Side-chain changes in a nanobody against MlaB

How can one binder suit a surface that is partly oily and partly charged? This site on MlaB, an intermembrane phospholipid transport system binding protein from Pseudomonadota, combines helices bearing leucines and aromatic rings with loops bearing polar and charged groups. Covering the former releases water favorably, while burying the latter costs energy unless they find new partners.

Target sequence: MSESLSWMQTGDTLALSGELDQDVLLPLWEMREEAVKGITCIDLSRVSRVDTGGLALLLHLIDLAKKQGNNVTLQGVNDKVYTLAKLYNLPADVLPR

Starting nanobody (VHH) sequence: QVQLVESGGALVQPGGSLRLSCAASGFIPRYSLETWYRQAPGKEREWVAYIVIGFGSTSYEDSVKGRFTISRDDARNTVYLQMNSLKPEDTAVYYCAKDWSDRGGEDKLSWGQGTQVTVSS

Folding the sequences together gives this model.
Amino acid sequence: MSESLSWMQTGDTLALSGELDQDVLLPLWEMREEAVKGITCIDLSRVSRVDTGGLALLLHLIDLAKKQGNNVTLQGVNDKVYTLAKLYNLPADVLPR
Amino acid sequence: QVQLVESGGALVQPGGSLRLSCAASGFIPRYSLETWYRQAPGKEREWVAYIVIGFGSTSYEDSVKGRFTISRDDARNTVYLQMNSLKPEDTAVYYCAKDWSDRGGEDKLSWGQGTQVTVSS
């Protein structure tokens, strides 16, 4: 896998791999509703980089799953996601902790 | 570097409406958050709403849902916050903020100077 973002749904987990950033996020954005269908966990353990565009997409995926009736937990979250969430002062109901 | 200028704050009666503007110049990331915050005297700055540049999706803090609407004019690089059904608890200095994220560098928010909204009889 190169610098691109990829994703795979295994059971109720959406696993992201690669870079979650503004340069590579568009394919996942376009598939967002299908990607979060039936999920309760987003696994970020294979994500190497996150920027603000990637955070925006992540926040949207969480909200979209919630609107489909599913609470989502995050797994494998690195310090960059938390740093950006603190930078924006986002509440827990926007970004689960 | 991004420069932000808020405008539109005023004194208004309860139930009134205002539209705030946040004009941006300089570097504009392709996908990012443009965010409104507010700070009442003696309180911490709190998040109000954001809009995602590039996708147009929005999110709102619970106390303003249904009353506030965020929108963007891409041609003018300006974000608007339409505030309806204003209440005394909406009194605050309103700030817009936008980041520019340097890949591998320090993440930074750019802030405007703020615009005062006062809701009072």
């Amino acid at each position: 896998m190169s610098e691109s973002l990829s994703w795979m749904q295994t059971g109720d987990t959406l696993a992201l791999s690669g870079e979650l950033d503004q340069d590579v996020l568009l394919p996942l954005w376009e598939m967002r509703e299908e990607a979060v269908k039936g999920i309760t966990c987003i696994d970020l353990s294979r994500v190497s980089r996150v920027d603000t565009g990637g955070l925006a997409l992540l926040l949207h995926l969480i909200d979209l799953a919630k609107k489909q009736g599913n609470n989502v937990t995050l797994q494998g979250v690195n310090d960059k996601v938390y740093t950006l969430a603190k930078l924006y002062n986002l509440p827990a109901d926007v970004l689960p902790r | 570097q991004v420069q932000l200028v808020e405008s539109g704050g005023a004194l208004v009666q309860p139930g009134g409406s205002l539209r705030l503007s946040c004009a941006a110049s300089g570097f504009i990331p392709r996908y990012s958050l443009e965010t409104w915050y507010r700070q009442a005297p003696g309180k911490e700055r709190e998040w109000v709403a954001y809009i995602v540049i590039g996708f147009g999706s929005t999110s709102y803090e619970d106390s303003v849902k249904g009353r506030f609407t965020i929108s963007r004019d891409d041609a003018r690089n300006t974000v608007y916050l339409q505030m309806n059904s204003l209440k005394p608890e909406d009194t605050a200095v309103y700030y817009c903020a936008k980041d520019w994220s340097d890949r591998g560098g320090e993440d930074k928010l750019s802030w405007g100077q703020g615009t005062q909204v006062t809701v009072s009889s």

All structures and binding outcomes here are computed predictions, with nothing measured. Numbering is sequential along each chain and follows no antibody scheme. Changes are always in the binder, whose three binding loops are CDR1, CDR2 and CDR3. Each variant is built from and compared with the reference, the best design so far, beginning with the starting sequence.

1. Q: Do F55R and S57M together help or hurt predicted binding? A: They hurt. In the reference's CDR2, F55 lies against target L25 and W29, while S57 only grazes target W29 and H60. The variant cannot be placed reliably on the target. A charged arginine plausibly suits that hydrophobic patch poorly, though the methionine may share the blame.

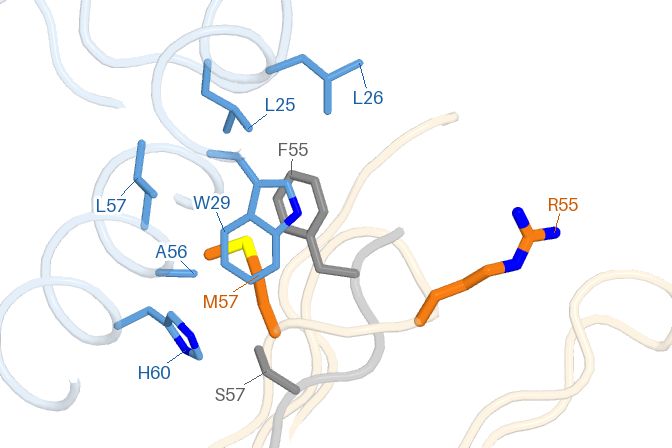
F55R and S57M near target L25, W29 and H60, with old side chains gray, new ones orange and target residues blue. The close-ups each come from a single predicted structure, whose polar contacts are dashed; only those that persist from model to model count as bonds in the text.

2. Q: Do L33D and G105E make the nanobody a weaker binder? A: Yes, far weaker in the prediction. L33 in CDR1 rests against target T52, A56 and Y88, whereas G105 in CDR3 hardly reaches target K80. No dependable complex emerges for the variant. Burying a carboxylate in place of leucine is a likely cost, but the two changes are not separated.

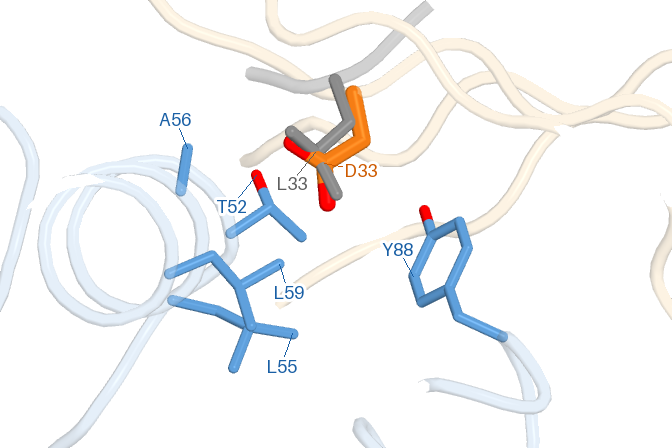
L33D with target T52, A56 and Y88.

3. Q: Is modelled binding worse or better with F55M? A: Neither; it is about the same. Methionine keeps the phenylalanine's contacts with target L25 and W29 and also reaches target L57. This suggests that a flexible hydrophobic chain can stand in for the aromatic ring. The reference keeps F55.

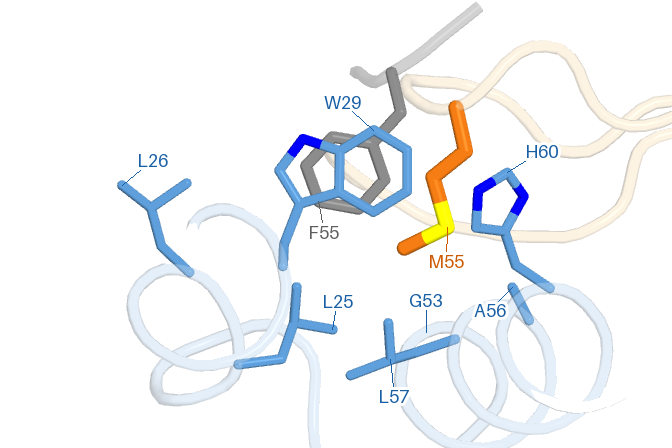
F55M beside target L25, W29 and L57.

4. Q: True or false: the variant with F55V and R103L binds less tightly than the reference. A: True, it is predicted to bind far less tightly. Valine offers less reach than F55 toward target L25 and W29. Leucine removes the charge with which R103, in CDR3, forms salt bridges to target E19, D21 and D23. The new contacts are uncertain, and this pair alone cannot show which change matters more.

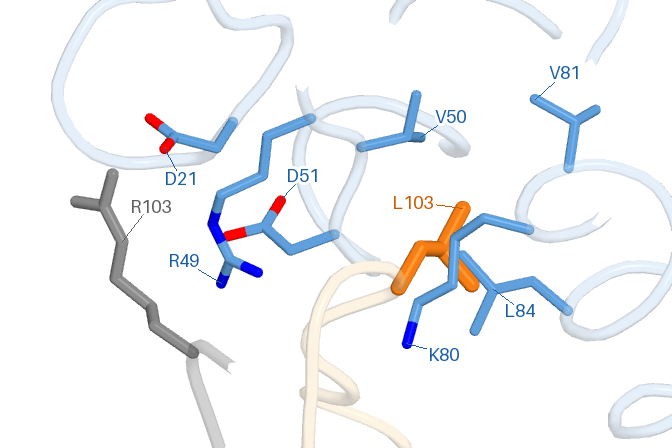
R103L laid onto the reference's pose, with target D21, R49, D51 and K80.

5. Q: Is predicted binding gained or reduced with R103L alone? A: Greatly reduced. Even with F55 intact, the binder finds no convincing placement. Arginine's attraction to the target's acidic E19, D21 and D23 apparently outweighs its repulsion from nearby target R49, and leucine has no charge to offer those acids.

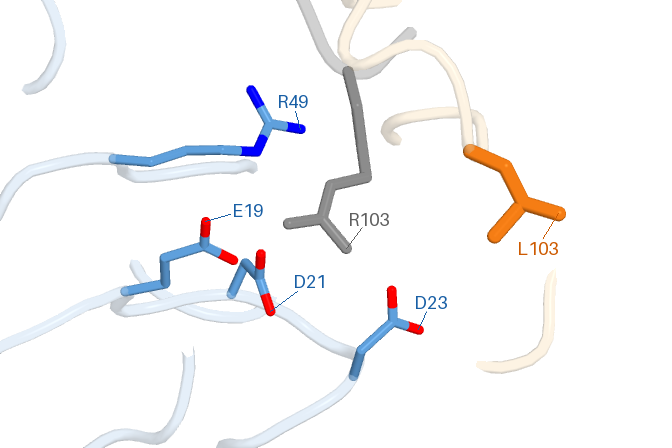
R103L overlaid on the reference's pose, with target E19, D21, D23 and R49.

6. Q: Do L33D and S57D help or hurt? A: They hurt modelled binding badly. One aspartate replaces the leucine touching target T52, A56 and Y88, and the other replaces a serine at the fringe of target W29 and H60. The variant's position is unresolved. Both variants containing L33D fall sharply, which suggests that charge is unwelcome there, though neither isolates it.

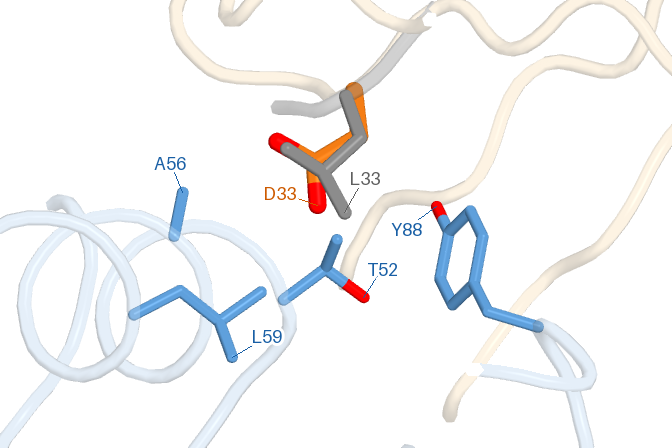
L33D superimposed on the reference's pose, with target T52, A56, L59 and Y88.

7. Q: Do Y31M and L33I weaken binding? A: Yes, it is predicted to be weaker. These CDR1 changes remove the ring lying against target Q22 and reshape the side chain facing target T52, A56 and Y88. Without a trustworthy model of the complex, contacts cannot explain the decline. The starting design is still the reference.

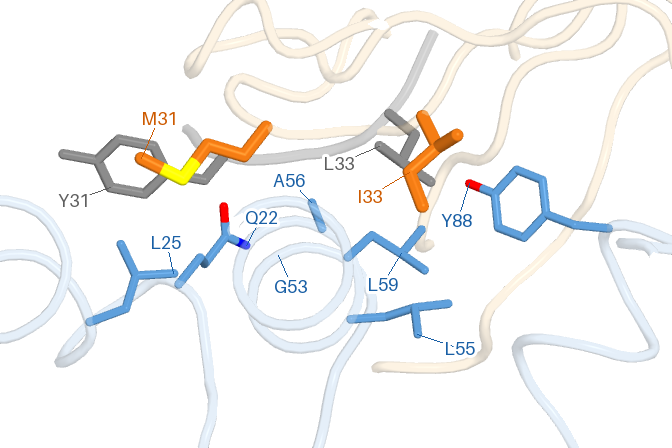
Y31M and L33I with target Q22, A56 and Y88.

8. Q: Is predicted binding worse or better with L33I and D99L? A: Better. I33 keeps the contacts with target T52, A56 and Y88 and adds target L55 and L59. In CDR3, L99 gives up aspartate's hydrogen bond to target T52, still touches target T52 and Y88, and reaches target L84. Elsewhere, binder D62 is no longer close to the like charge of target D93. Replacing a partly buried charge with hydrocarbon may help, but the credit belongs to the pair. Both changes are carried forward.

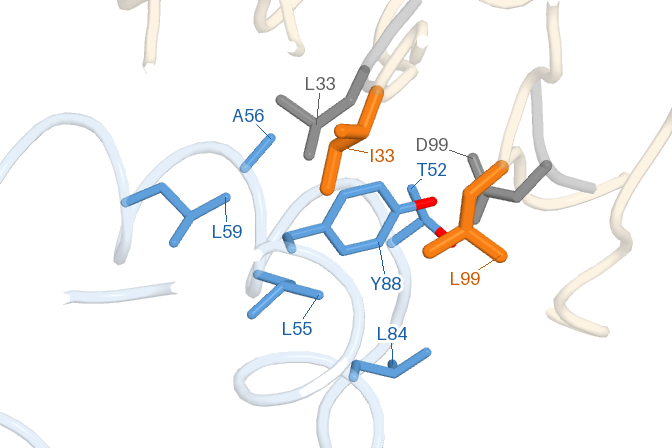
L33I and D99L among target T52, L55, L59, L84 and Y88.

9. Q: True or false: the V52L variant binds less tightly than the reference. A: False; it is expected to bind more tightly. Valine in CDR2 touches target A56 and L59, and the longer leucine extends to target H60 as well. Fuller coverage of this helix seems to outweigh the lost contacts of binder I33 with target Y88 and binder L99 with target L84. V52L joins the reference.

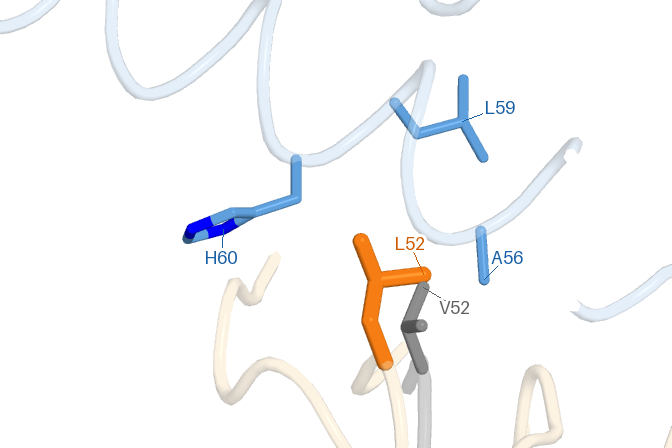
V52L beside target A56, L59 and H60.

10. Q: Is computed binding gained or reduced with I33F and L99Y? A: Reduced. F33 retains contact with target T52, L55 and A56 and adds target L59 and L90. Y99 leaves target T52 but stays against target Y88, forming a hydrogen bond to its backbone. These added contacts do not explain the loss, although two neighboring rings might be hard to accommodate.

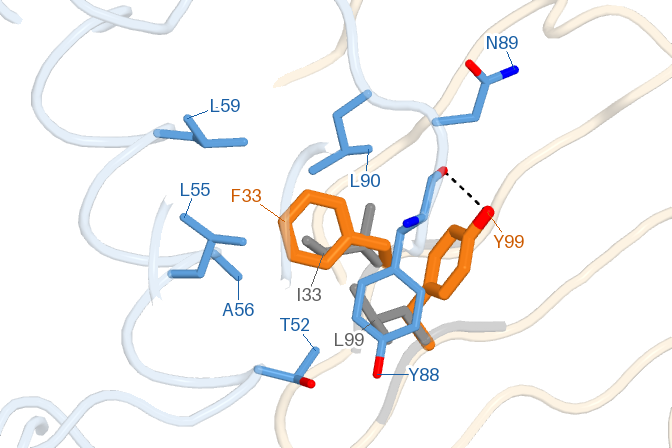
I33F and L99Y with target T52, L59, Y88 and L90.

11. Q: Do S57T and D107N help or hurt predicted binding? A: They hurt. In the current reference, S57 forms hydrogen bonds to target H60 and D63, and threonine keeps only the first. In CDR3, N107 preserves aspartate's hydrogen bonds to target T52 but loses the salt bridge to target K80 and the contact with target D51. Either change could be responsible.

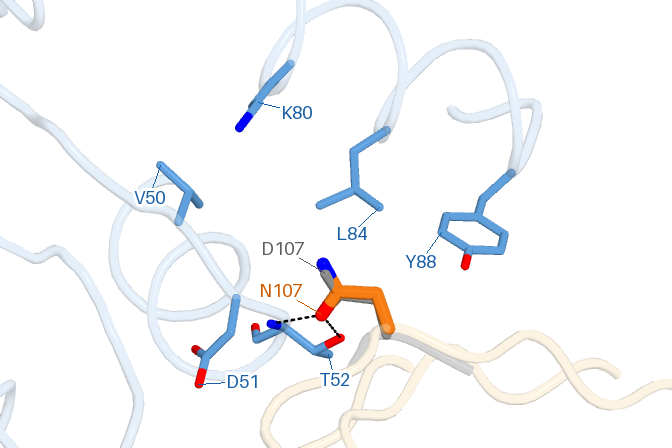
D107N with target D51, T52, K80 and L84.

12. Q: Does L99Y alone make the nanobody a weaker binder? A: No, predicted binding is essentially unchanged. Leucine touches target T52 and Y88, while tyrosine touches only the latter. Since this ring is tolerated, the decline in variant 10 probably comes from I33F, alone or in combination with it. L99 stays.

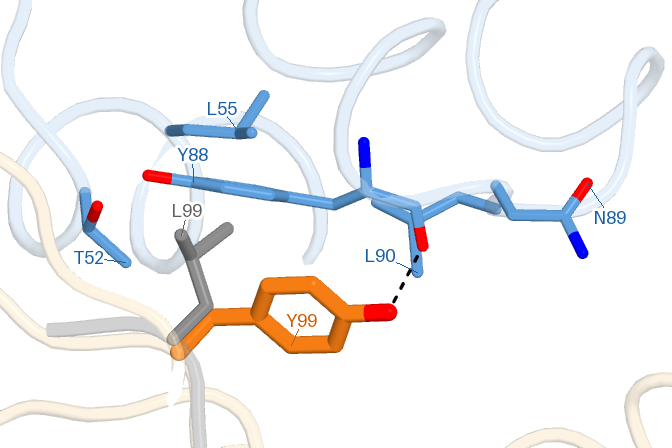
L99Y near target T52 and Y88.

13. Q: Is binding worse or better with S57H? A: Far worse in the model. Histidine lies against target H60 and D63 but makes neither of serine's hydrogen bonds to them, and binder F55 loses touch with target H60. A small hydroxyl seems to fit this polar spot in a way that the bulkier ring cannot, despite being polar itself.

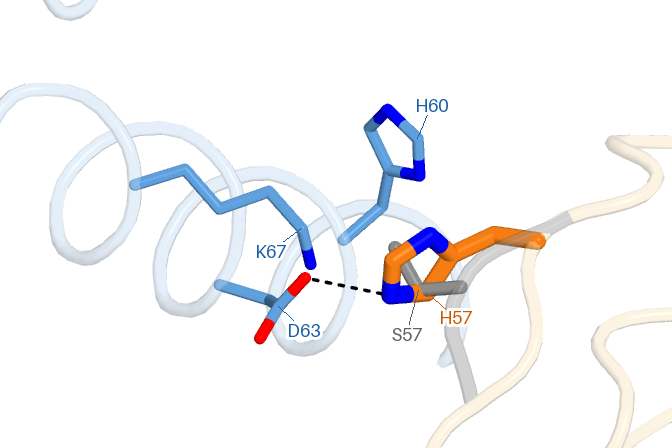
S57H with target H60, D63 and K67.

14. Q: True or false: the W100Y variant binds less tightly than the reference. A: False; computed binding is roughly equal. Either ring at this CDR3 position only brushes target T52, so the exchange probably alters little at the interface. The reference keeps W100.

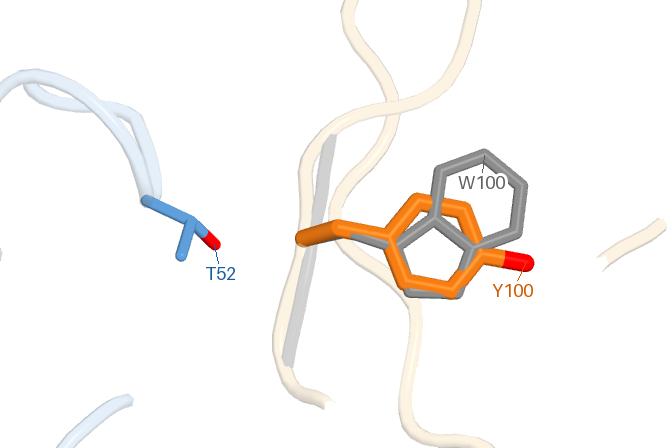
W100Y beside target T52.

15. Q: Is predicted binding gained or reduced with S57I? A: Sharply reduced. Isoleucine meets target W29 and H60, but its side chain cannot replace serine's hydrogen bonds to target H60 and D63. Binder L52 also loses its contacts with target L59 and H60. As with histidine, the likely cost is lost hydrogen bonding together with disturbed packing nearby.

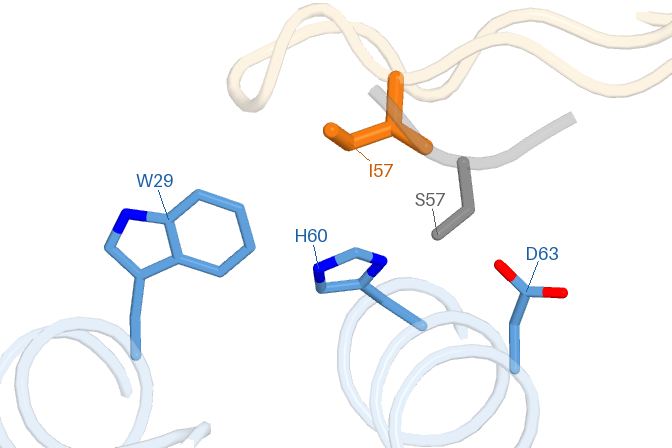
S57I with target W29, H60 and D63.

16. Q: Does D107P help or hurt modelled binding? A: It helps. Proline stays against target D51 and L84 while giving up the hydrogen bonds to target T52 and the salt bridge to target K80. Binder Y37, in the framework, moves its hydrogen bond from the backbone of target Y88 to that of target L87. The contacts alone do not explain the gain; proline may stiffen CDR3 in a suitable shape. D107P is carried forward.

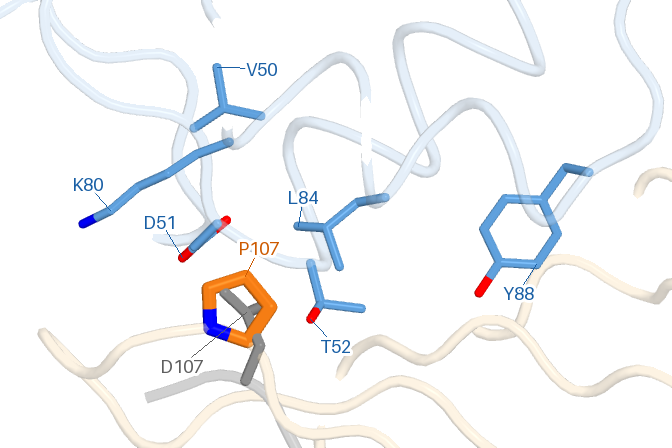
D107P among target D51, T52, K80 and L84.

17. Q: Do L52V and S57Y make this a weaker binder? A: Yes, much weaker by prediction. Valine keeps contact with target A56 but falls short of target L59 and H60. Tyrosine trades serine's hydrogen bond to target H60 for packing against target D63. Both losses agree with earlier single changes at these positions, though their shares here are unknown.

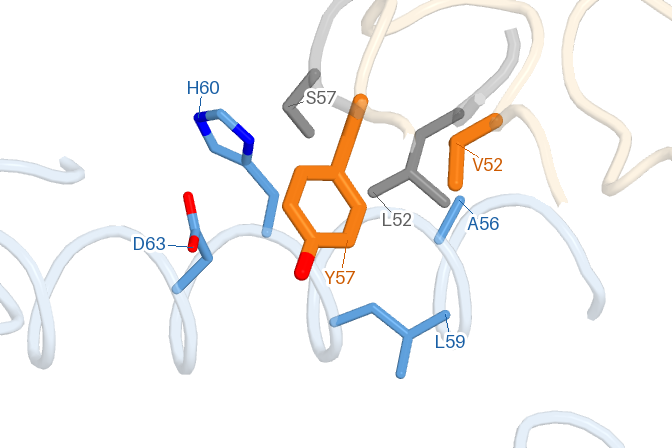
L52V and S57Y with target A56, L59, H60 and D63.

18. Q: Is predicted binding worse or better with Y31F and S101T? A: Worse. Y31 touches target Q22, L25 and G53, whereas phenylalanine retains only target L25. In CDR3, T101 keeps serine's hydrogen bonds to target T52 and adds contact with target D51. The binder also shifts on the target, so the missing hydroxyl, the added methyl or both may disturb the wider fit.

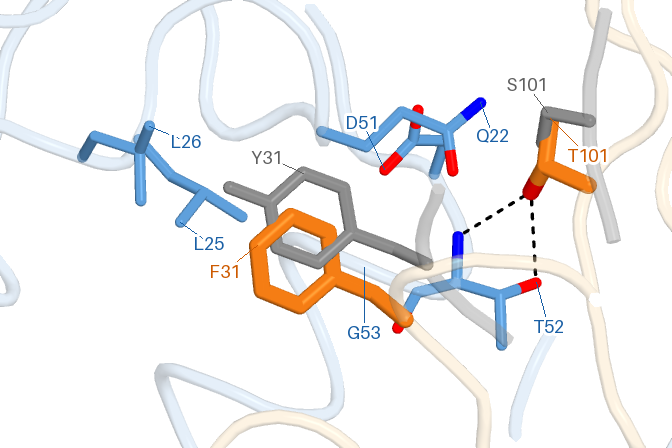
Y31F and S101T with target Q22, L25, D51, T52 and G53.

19. Q: True or false: the R103S variant binds less tightly than the reference. A: True, far less tightly in the prediction. Arginine lies along target D23 and forms a salt bridge with it, while serine merely skims target Q22. Together with R103L, this suggests that the position needs positive charge on a long side chain. R103 stays.

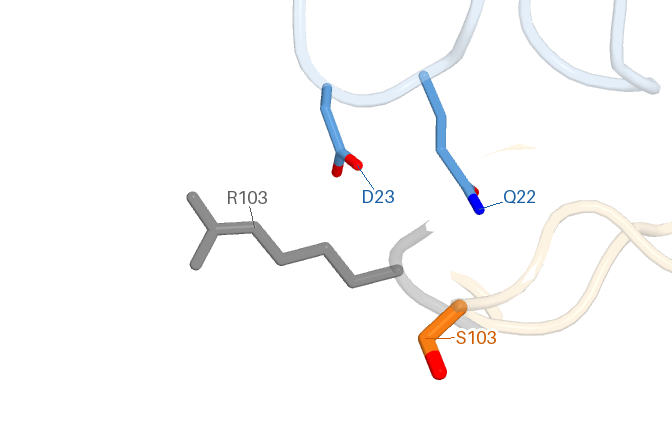
R103S near target Q22 and D23.

The best design overall is variant 16, which carries L33I, V52L, D99L and D107P. Its predicted binding is far better than the starting design's, and its interface is modelled with confidence.

Final sequence: QVQLVESGGALVQPGGSLRLSCAASGFIPRYSIETWYRQAPGKEREWVAYILIGFGSTSYEDSVKGRFTISRDDARNTVYLQMNSLKPEDTAVYYCAKLWSDRGGEPKLSWGQGTQVTVSS

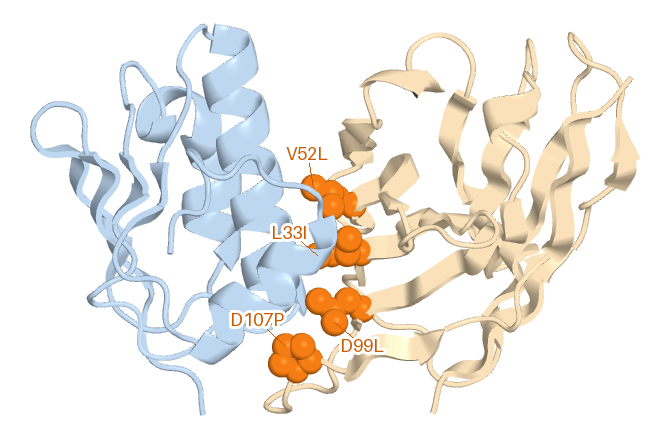
The final complex, with the target pale blue, the binder pale orange and side chains that differ from the start as orange spheres.

What does this target want from a binder? The predictions favor hydrophobic side chains fitted to its helices: isoleucine at binder position 33 against target L55, A56 and Y88, leucine at 52 across target A56, L59 and H60, and phenylalanine or methionine at 55 against target L25 and W29. Leucine and tyrosine serve about equally at binder position 99, and proline is favored at 107, beside target D51 and L84.

Around this core, the predictions favor specific polar partners, above all binder R103 for target D23 and the small hydroxyl of binder S57 for target H60. Binder Y31 and S101 are also worth keeping, though the evidence comes from paired changes. The clearest things to avoid are an uncharged residue at binder position 103 and a bulky one at 57, followed with less certainty by aspartate or phenylalanine at 33. Extra contacts alone are an unreliable guide here, since a variant can add them and lose predicted affinity, or give up a salt bridge and gain it.